Nanobody variants against a DUF6471 domain-containing protein

The target, a DUF6471 domain-containing protein from Pseudomonadota: MTEQTTVLDDAYWKGYVRGLLKAEIARRNISYVEISERLAAQGIHESPQNISNKIARGTFGAIFMVQVLRVIGCEELNVK

The starting nanobody, numbered sequentially along its chain: EVQLVESGGGLVQAGGSLRLSCVASGIIVEDAALAWYRQPPGNERDWVATIVDIIIRYADSVKGRFTVSRDNAKNTLYLQMNSLEPEDTATYYCWDVDNDIWGQGTLVTVSS

Predicted complex (target, then binder):
């Protein structure tokens, strides 16, 4: 059986994870200002601009990703 | 300055189809995080669909009936709406996630 494999580079995965997180934000219409405020209520201090910059770069860590997902009320993440 | 302009709304019979356009300026649609929302008369805005990079998401109520796409040459986001039902009646908006900018909206009325 012949298998066709595409090597996906770092830029692809940065874009993928950025897209996953932004899509959950977009479906809830929550601003980065509001996300910043909700994070602060949890003792996590990130400016709206830092949140925007981290997400845009696609290099944020798993901790940041989960923190954001939780404060926007995301209970399940579809990775496909 | 970022601007989004929706068009293509109108009156359509139930079961019909309609294609909405969102023409952008001040951003590149290919690279943008964009969403479609709709506001039924007298109700809150509801999320319809999102496109960010290669990730496309739809609300359950429109899956299989609506399709989002881009025309990068025209810097335009589309929403193809098929099998329309009266509950799809709403003003439809496009939204730029990163800039928090809305278009003016385009009214879709689906008659039974």

All structures and binding effects here are computational predictions, not experimental measurements.

Variant 1. The binder bearing glutamate in place of Val52 and lysine in place of Arg57, both in CDR2, is predicted to stick far less well than the starting design, the initial template. Val52 rests on the target's helical Gly19 and Lys22, while Arg57 hydrogen-bonds to the backbone of target Asn78 and Lys80. The variant cannot be placed reliably, so neither mutation can be singled out.

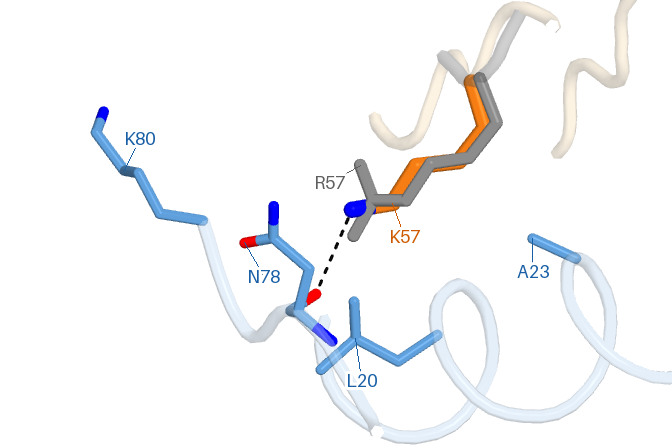
Lysine in place of Arg57 near target Asn78 and Lys80, with the old side chain gray, the new one orange and target residues blue. Dashes in these pictures mark polar contacts in a single prediction; the text follows the consensus of the predictions, so the two can differ.

Variant 2. With threonine in place of Asp53 and phenylalanine in place of Ile55, the CDR2 variant should bind less avidly than the template. Phe55 keeps isoleucine's contacts with target Tyr16, Gly19 and Leu20 and adds Ala23. Neutral Thr53, however, gives up the salt bridge to target Arg18 and only grazes that residue and Gly15, a loss that may outweigh the added packing.

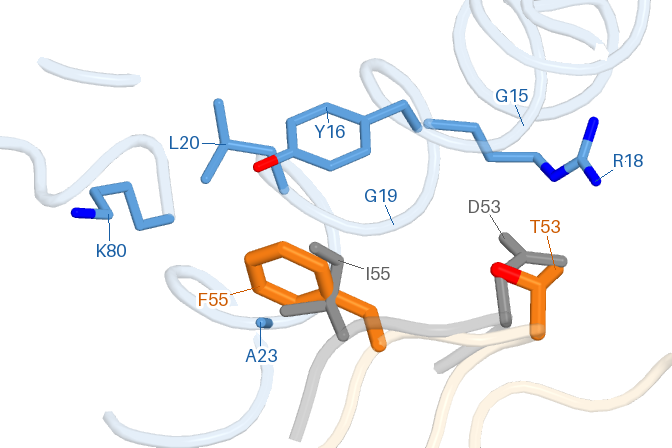
Phenylalanine in place of Ile55 and threonine in place of Asp53, with target Gly15, Tyr16, Arg18 and Leu20.

Variant 3. With phenylalanine in place of Ile55 and glutamate in place of Arg57, predicted affinity improves. Phe55 again extends across the target's helix to Ala23. Glu57 trades arginine's backbone hydrogen bonds for a salt bridge with target Arg27, though it sits near the like-charged Glu24. Elsewhere, binder Asp100 gains target Ser31 and binder Ile54 leaves target Tyr12. Either mutation could supply the benefit, and both enter the template.

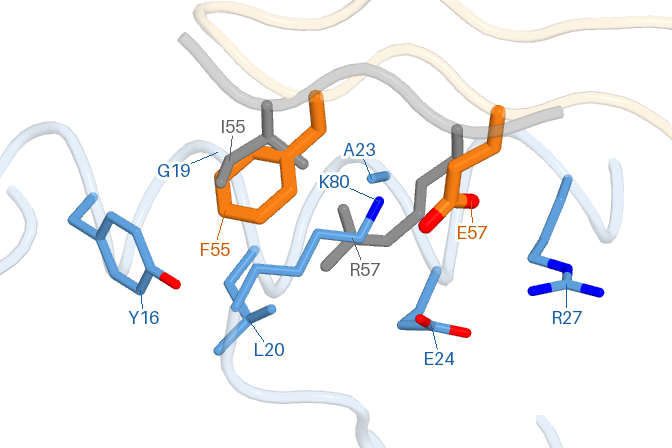
Phenylalanine in place of Ile55 and glutamate in place of Arg57, with target Tyr16, Leu20, Ala23, Glu24 and Arg27.

Variant 4. Serine in place of Asp98, in CDR3, gives a binder expected to engage the target far less strongly than the template does. Asp98 makes a salt bridge with target Lys22 and a hydrogen bond to Tyr32. Serine is shorter and uncharged, and no dependable complex emerges, suggesting that the carboxylate anchors this loop.

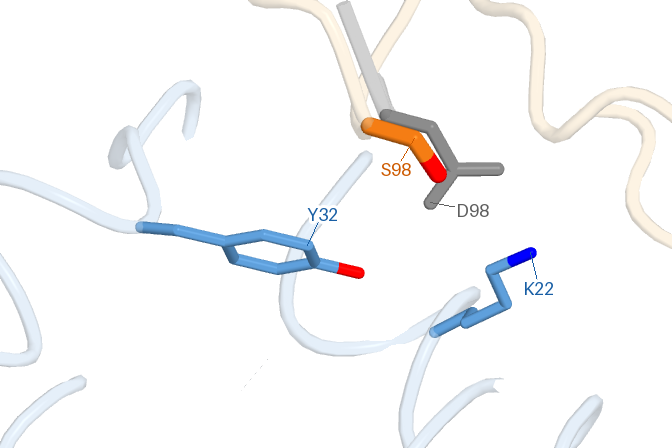
Serine in place of Asp98, with target Lys22 and Tyr32.

Variant 5. Valine in place of Ala33, in CDR1, together with tryptophan in place of Phe55 is judged far worse for predicted binding. Val33 presses on target Lys22, which alanine only brushes. Trp55 retains target Tyr16 and Leu20 but loses Gly19 and Ala23, and binder Asp100 leaves target Ser31. Extra bulk at either position may keep the binder from sitting close to the helix.

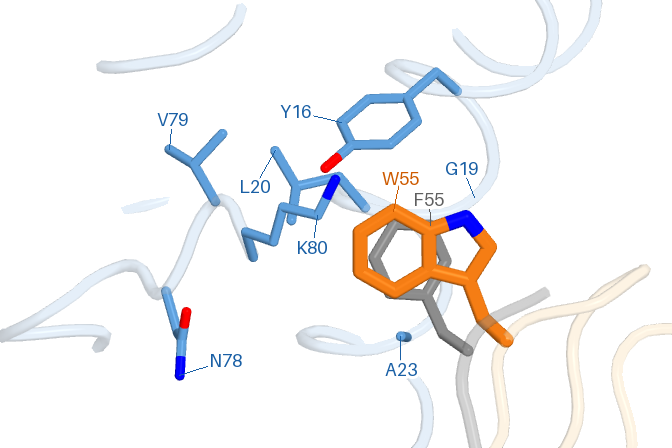
Tryptophan in place of Phe55, with target Tyr16, Gly19, Leu20 and Ala23.

Variant 6. The binder bearing asparagine in place of Asp53 and isoleucine in place of Val97 is predicted to stick much less well than the template. Asparagine lacks the charge that pairs with target Arg18, and isoleucine enlarges a CDR3 side chain already resting on target Ala26. Either could matter, but the model settles on no trustworthy arrangement.

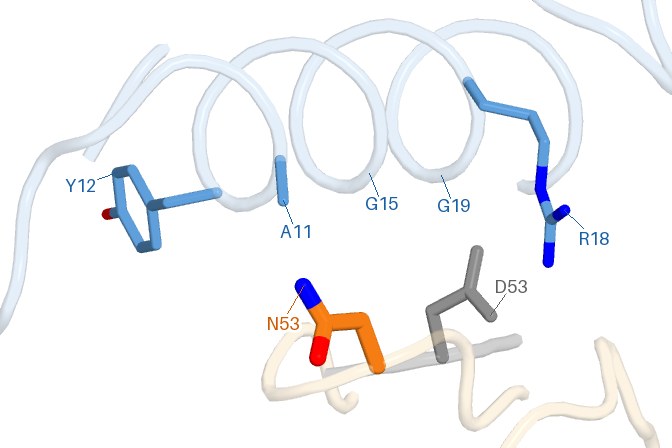
Asparagine in place of Asp53, with target Gly15, Arg18 and Gly19.

Variant 7. With tyrosine in place of Phe55 and leucine in place of Glu57, the binder should bind far less avidly than the template. Tyrosine adds a hydroxyl to a ring lying on a largely nonpolar patch, and leucine cannot make glutamate's salt bridge to target Arg27. Both are plausible costs, although the binder's position is too uncertain to confirm either.

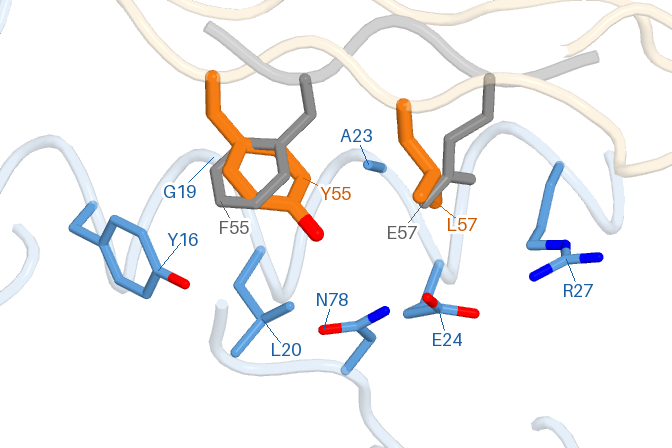
Tyrosine in place of Phe55 and leucine in place of Glu57, with target Tyr16, Leu20, Glu24 and Arg27.

Variant 8. With serine in place of Val97 and tryptophan in place of Asp98, computed affinity declines sharply. The pair removes the nonpolar side chain on target Ala26 and the acid that holds Lys22 and Tyr32. No credible complex results. Losing the acid may suffice, as in variant 4, so this says little about position 97.

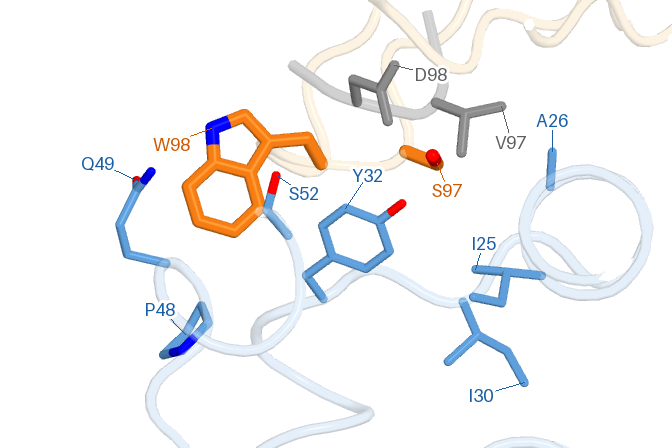
Serine in place of Val97 and tryptophan in place of Asp98, with target Ile25, Ala26 and Tyr32.

Variant 9. Serine in place of Ala32 and alanine in place of Val52 give a binder expected to engage the target more strongly than the template does. Position 32, in CDR1, has no lasting target contact before or after. Ala52 touches only target Ala23, where valine also covers Gly19 and Lys22, while binder Ala33 now settles against target Lys22. The smaller residue may allow a closer fit, but an indirect effect of serine is also possible. Both mutations join the template.

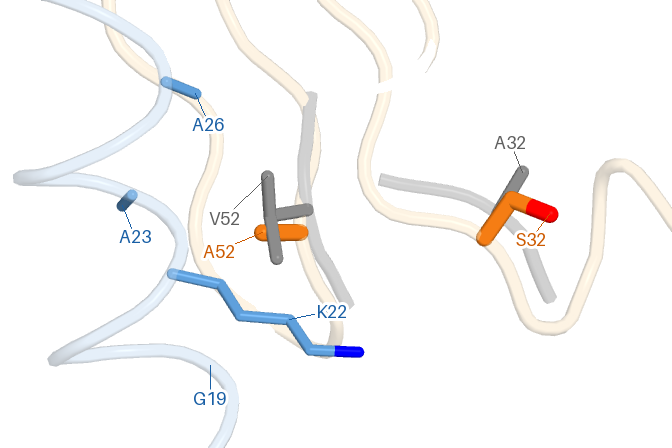
Serine in place of Ala32 and alanine in place of Val52, with target Gly19, Lys22 and Ala23.

Variant 10. Glutamate in place of Asp98 is judged far worse than the template in predicted binding. Glu98 still lies against target Tyr32, but loses the hydrogen bond to it and the salt bridge to Lys22, bonding instead to the target's Ser52. The charge is unchanged, so the site appears to need aspartate's shorter reach as well.

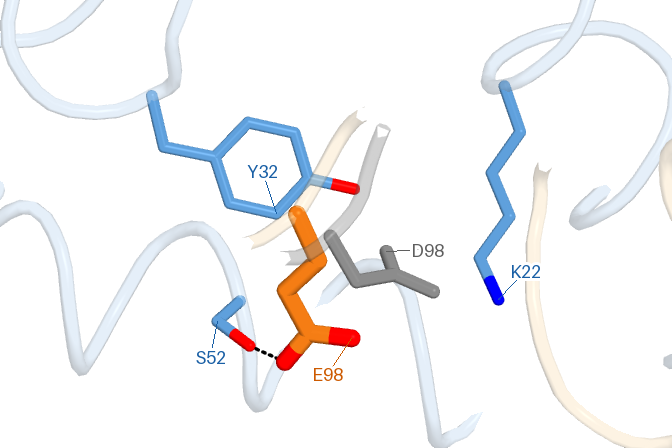
Glutamate in place of Asp98, with target Lys22, Tyr32 and Ser52.

Variant 11. The binder bearing glutamine in place of Glu57 and tyrosine in place of Asp98 is predicted to stick far less well than the template. In this template, Glu57 sits near target Glu24 without a steady salt bridge to Arg27. Glutamine would ease that repulsion, but tyrosine removes the acid facing target Lys22, the likelier cost. The complex is too uncertain to show new contacts.

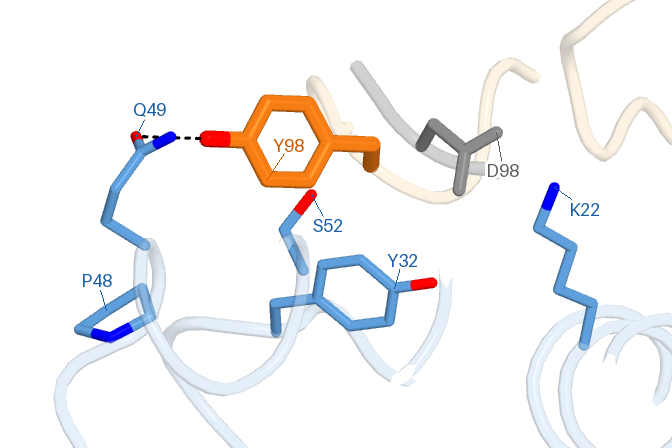
Tyrosine in place of Asp98, with target Lys22, Tyr32 and Ser52.

Variant 12. The binder with methionine in place of Thr50, in CDR2, should bind about as avidly as the template. Both residues lie against target Ala23 and Ala26, though the binder's framework Tyr37 loses its hydrogen bond to the backbone of target Arg27. Flexible methionine seems to fit without adding anything useful, and Thr50 stays.

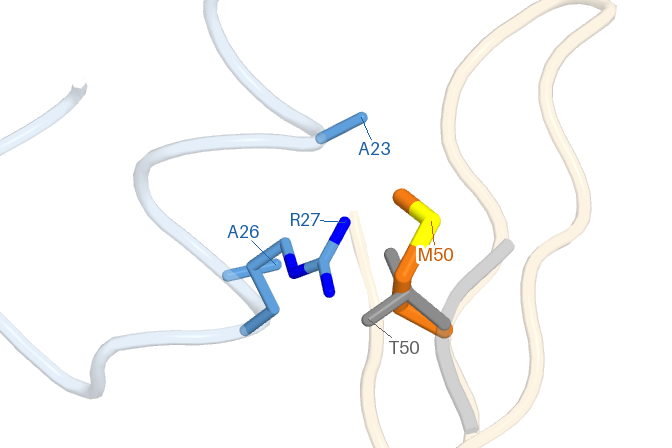
Methionine in place of Thr50, with target Ala23, Ala26 and Arg27.

Variant 13. With glutamate in place of Asp53 and isoleucine in place of Phe55, predicted affinity holds roughly steady. Glu53 preserves the salt bridge to target Arg18 and the packing on Gly15 and Gly19, but drops a hydrogen bond to the Gly19 backbone. Ile55 covers target Tyr16, Gly19 and Leu20 while losing phenylalanine's contact with Lys80. Keeping an acid and a hydrophobe in these places appears sufficient, and the template is unchanged.

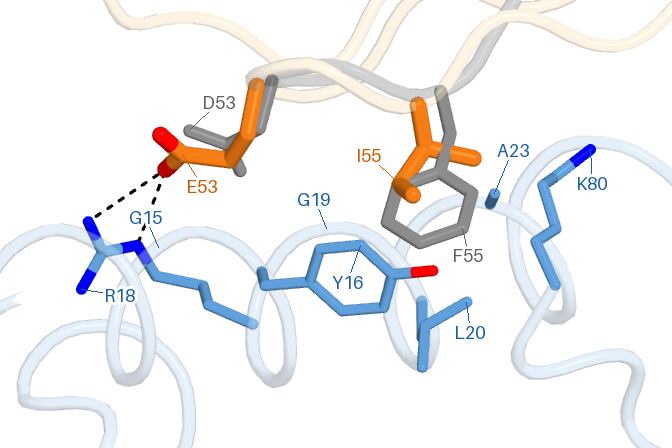
Glutamate in place of Asp53 and isoleucine in place of Phe55, with target Tyr16, Arg18, Gly19 and Leu20.

Variant 14. Phenylalanine in place of Glu57 gives a binder expected to engage the target far less strongly than the template does. The ring removes the like-charge pairing with target Glu24 and lies on Ala23. However, binder Tyr37 loses its hydrogen bond to the target's Arg27 backbone, and binder Asp100 leaves target Ser31. A bulky hydrophobe may suit this charged neighborhood poorly and shift the binder.

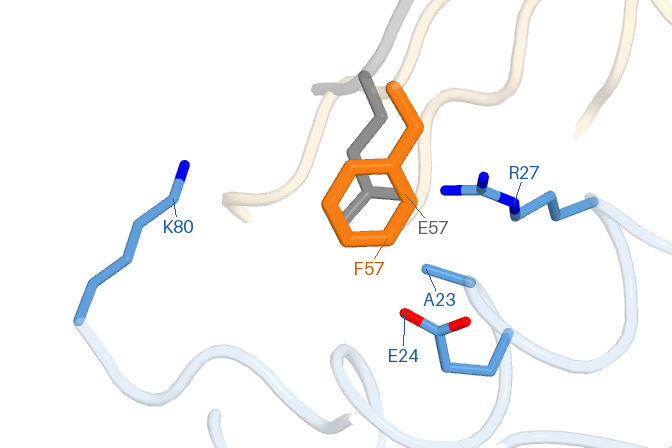
Phenylalanine in place of Glu57, with target Ala23, Glu24 and Arg27.

Variant 15. Leucine in place of Asp53 with valine in place of Ile54 is judged worse in predicted binding. Leu53 lies against target Gly15, Arg18 and Gly19 but forms neither the salt bridge nor the backbone hydrogen bond. Shorter Val54 no longer holds target Tyr16. Binder Val97 gains target Ile25, apparently too little to offset these CDR2 losses.

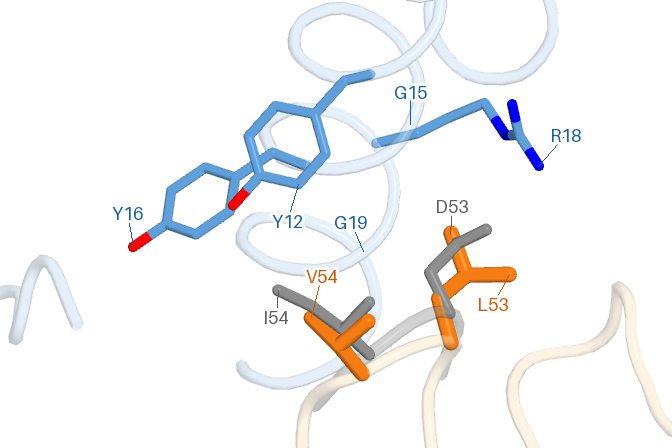
Leucine in place of Asp53 and valine in place of Ile54, with target Gly15, Tyr16, Arg18 and Gly19.

Variant 16. The binder bearing serine in place of Ala35, in CDR1, and asparagine in place of Asp53 is predicted to stick less well than the template. Ser35 hydrogen-bonds to the backbone of target Ala26, which alanine only skims, while binder Thr50 loses that residue. Asn53 bonds to the target's Gly15 backbone but gives up the Arg18 salt bridge. The missing charge is a likely cause, though it is never tested alone.

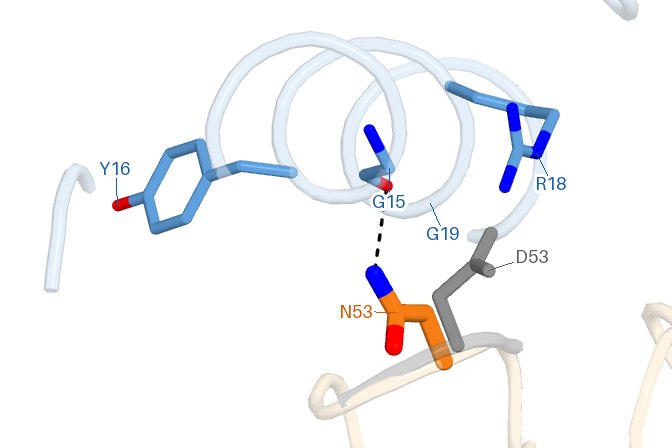
Asparagine in place of Asp53, with target Gly15, Arg18 and Gly19.

Variant 17. With methionine in place of Phe55 and leucine in place of Trp95, the binder should bind far less avidly than the template. Met55 touches the same target residues as phenylalanine. In CDR3, Trp95 covers target Ala26 and the loop residue Asn29, whereas leucine hardly reaches Asn29 and misses Ala26. Binder Asp100 also leaves target Ser31. The contacts point toward the loss of tryptophan's broad ring, without isolating it.

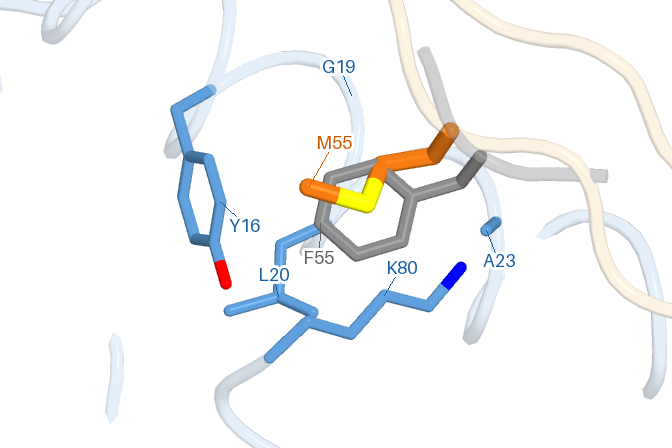
Methionine in place of Phe55, with target Tyr16, Gly19, Leu20 and Lys80.

Variant 18. With serine in place of Thr50, predicted affinity improves. Threonine rests on target Ala23 and Ala26, while serine only brushes Ala26, and binder Phe55 now reaches target Ala23. Dropping the methyl group may help CDR2 settle. Since the larger methionine is tolerated, threonine's branching could matter more than its size. Ser50 enters the template.

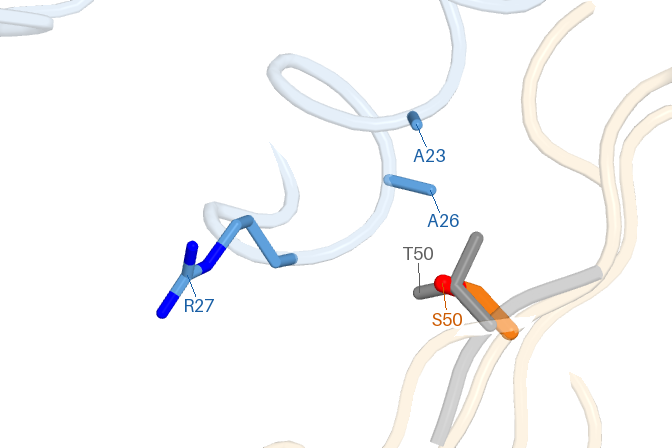
Serine in place of Thr50, with target Ala23, Ala26 and Arg27.

Variant 19. Leucine in place of Ala33 gives a binder expected to engage the target far less strongly than the template does. Leu33 keeps target Lys22 and adds Ala26, but packing is lost between binder Phe55 and target Ala23, binder Asp98 and target Tyr32, and binder Asp100 and target Ser31. The larger side chain probably props the surfaces apart, as valine may do in variant 5.

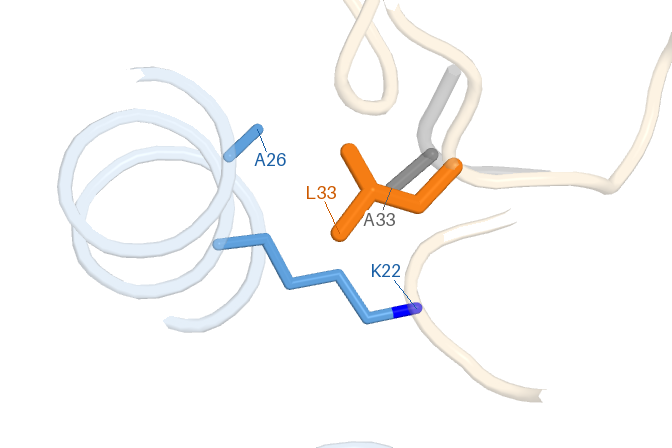
Leucine in place of Ala33, with target Lys22 and Ala26.

The best design is variant 18, which carries Ser32, Ser50, Ala52, Phe55 and Glu57. Its interface is modelled with confidence, and it is predicted to bind far better than the start.

Its sequence: EVQLVESGGGLVQAGGSLRLSCVASGIIVEDSALAWYRQPPGNERDWVASIADIFIEYADSVKGRFTVSRDNAKNTLYLQMNSLEPEDTATYYCWDVDNDIWGQGTLVTVSS

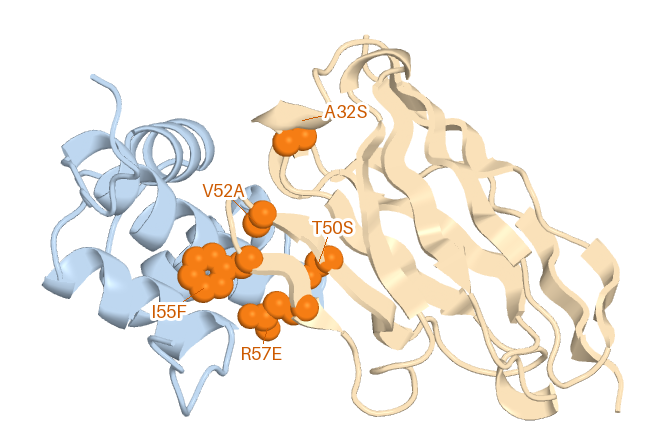
The final complex, with the target pale blue, the binder pale orange and side chains that differ from the start as orange spheres.

The predictions favor a binder that lies close along the target's helix from Gly15 to Arg28 and meets its basic residues with acids. The clearest requirement is aspartate at binder position 98, facing target Lys22 and Tyr32; even glutamate is a poor substitute. Position 53 appears to need an acid for target Arg18, with either length tolerated.

Nonpolar packing carries much of the rest. The models favor phenylalanine at binder position 55, with isoleucine a plausible alternative, over target Tyr16, Gly19 and Leu20. They also support keeping binder Ile54 on target Tyr16, and binder Trp95 and Val97 on target Ala26, though none is tested alone. The binder's framework Tyr37, Trp47 and Trp102, never mutated, hold the target's stretch from Ala26 to Asn29.

Near target Lys22, Ala23 and Ala26, the predictions favor small binder residues: alanine at 33, serine at 50 and, less certainly, alanine at 52. Glutamate is the best-supported choice at 57 despite the nearby target Glu24. They argue against bulk at 33, phenylalanine at 57, neutral residues at 53 and any replacement of Asp98, and give no support to tryptophan or tyrosine at 55.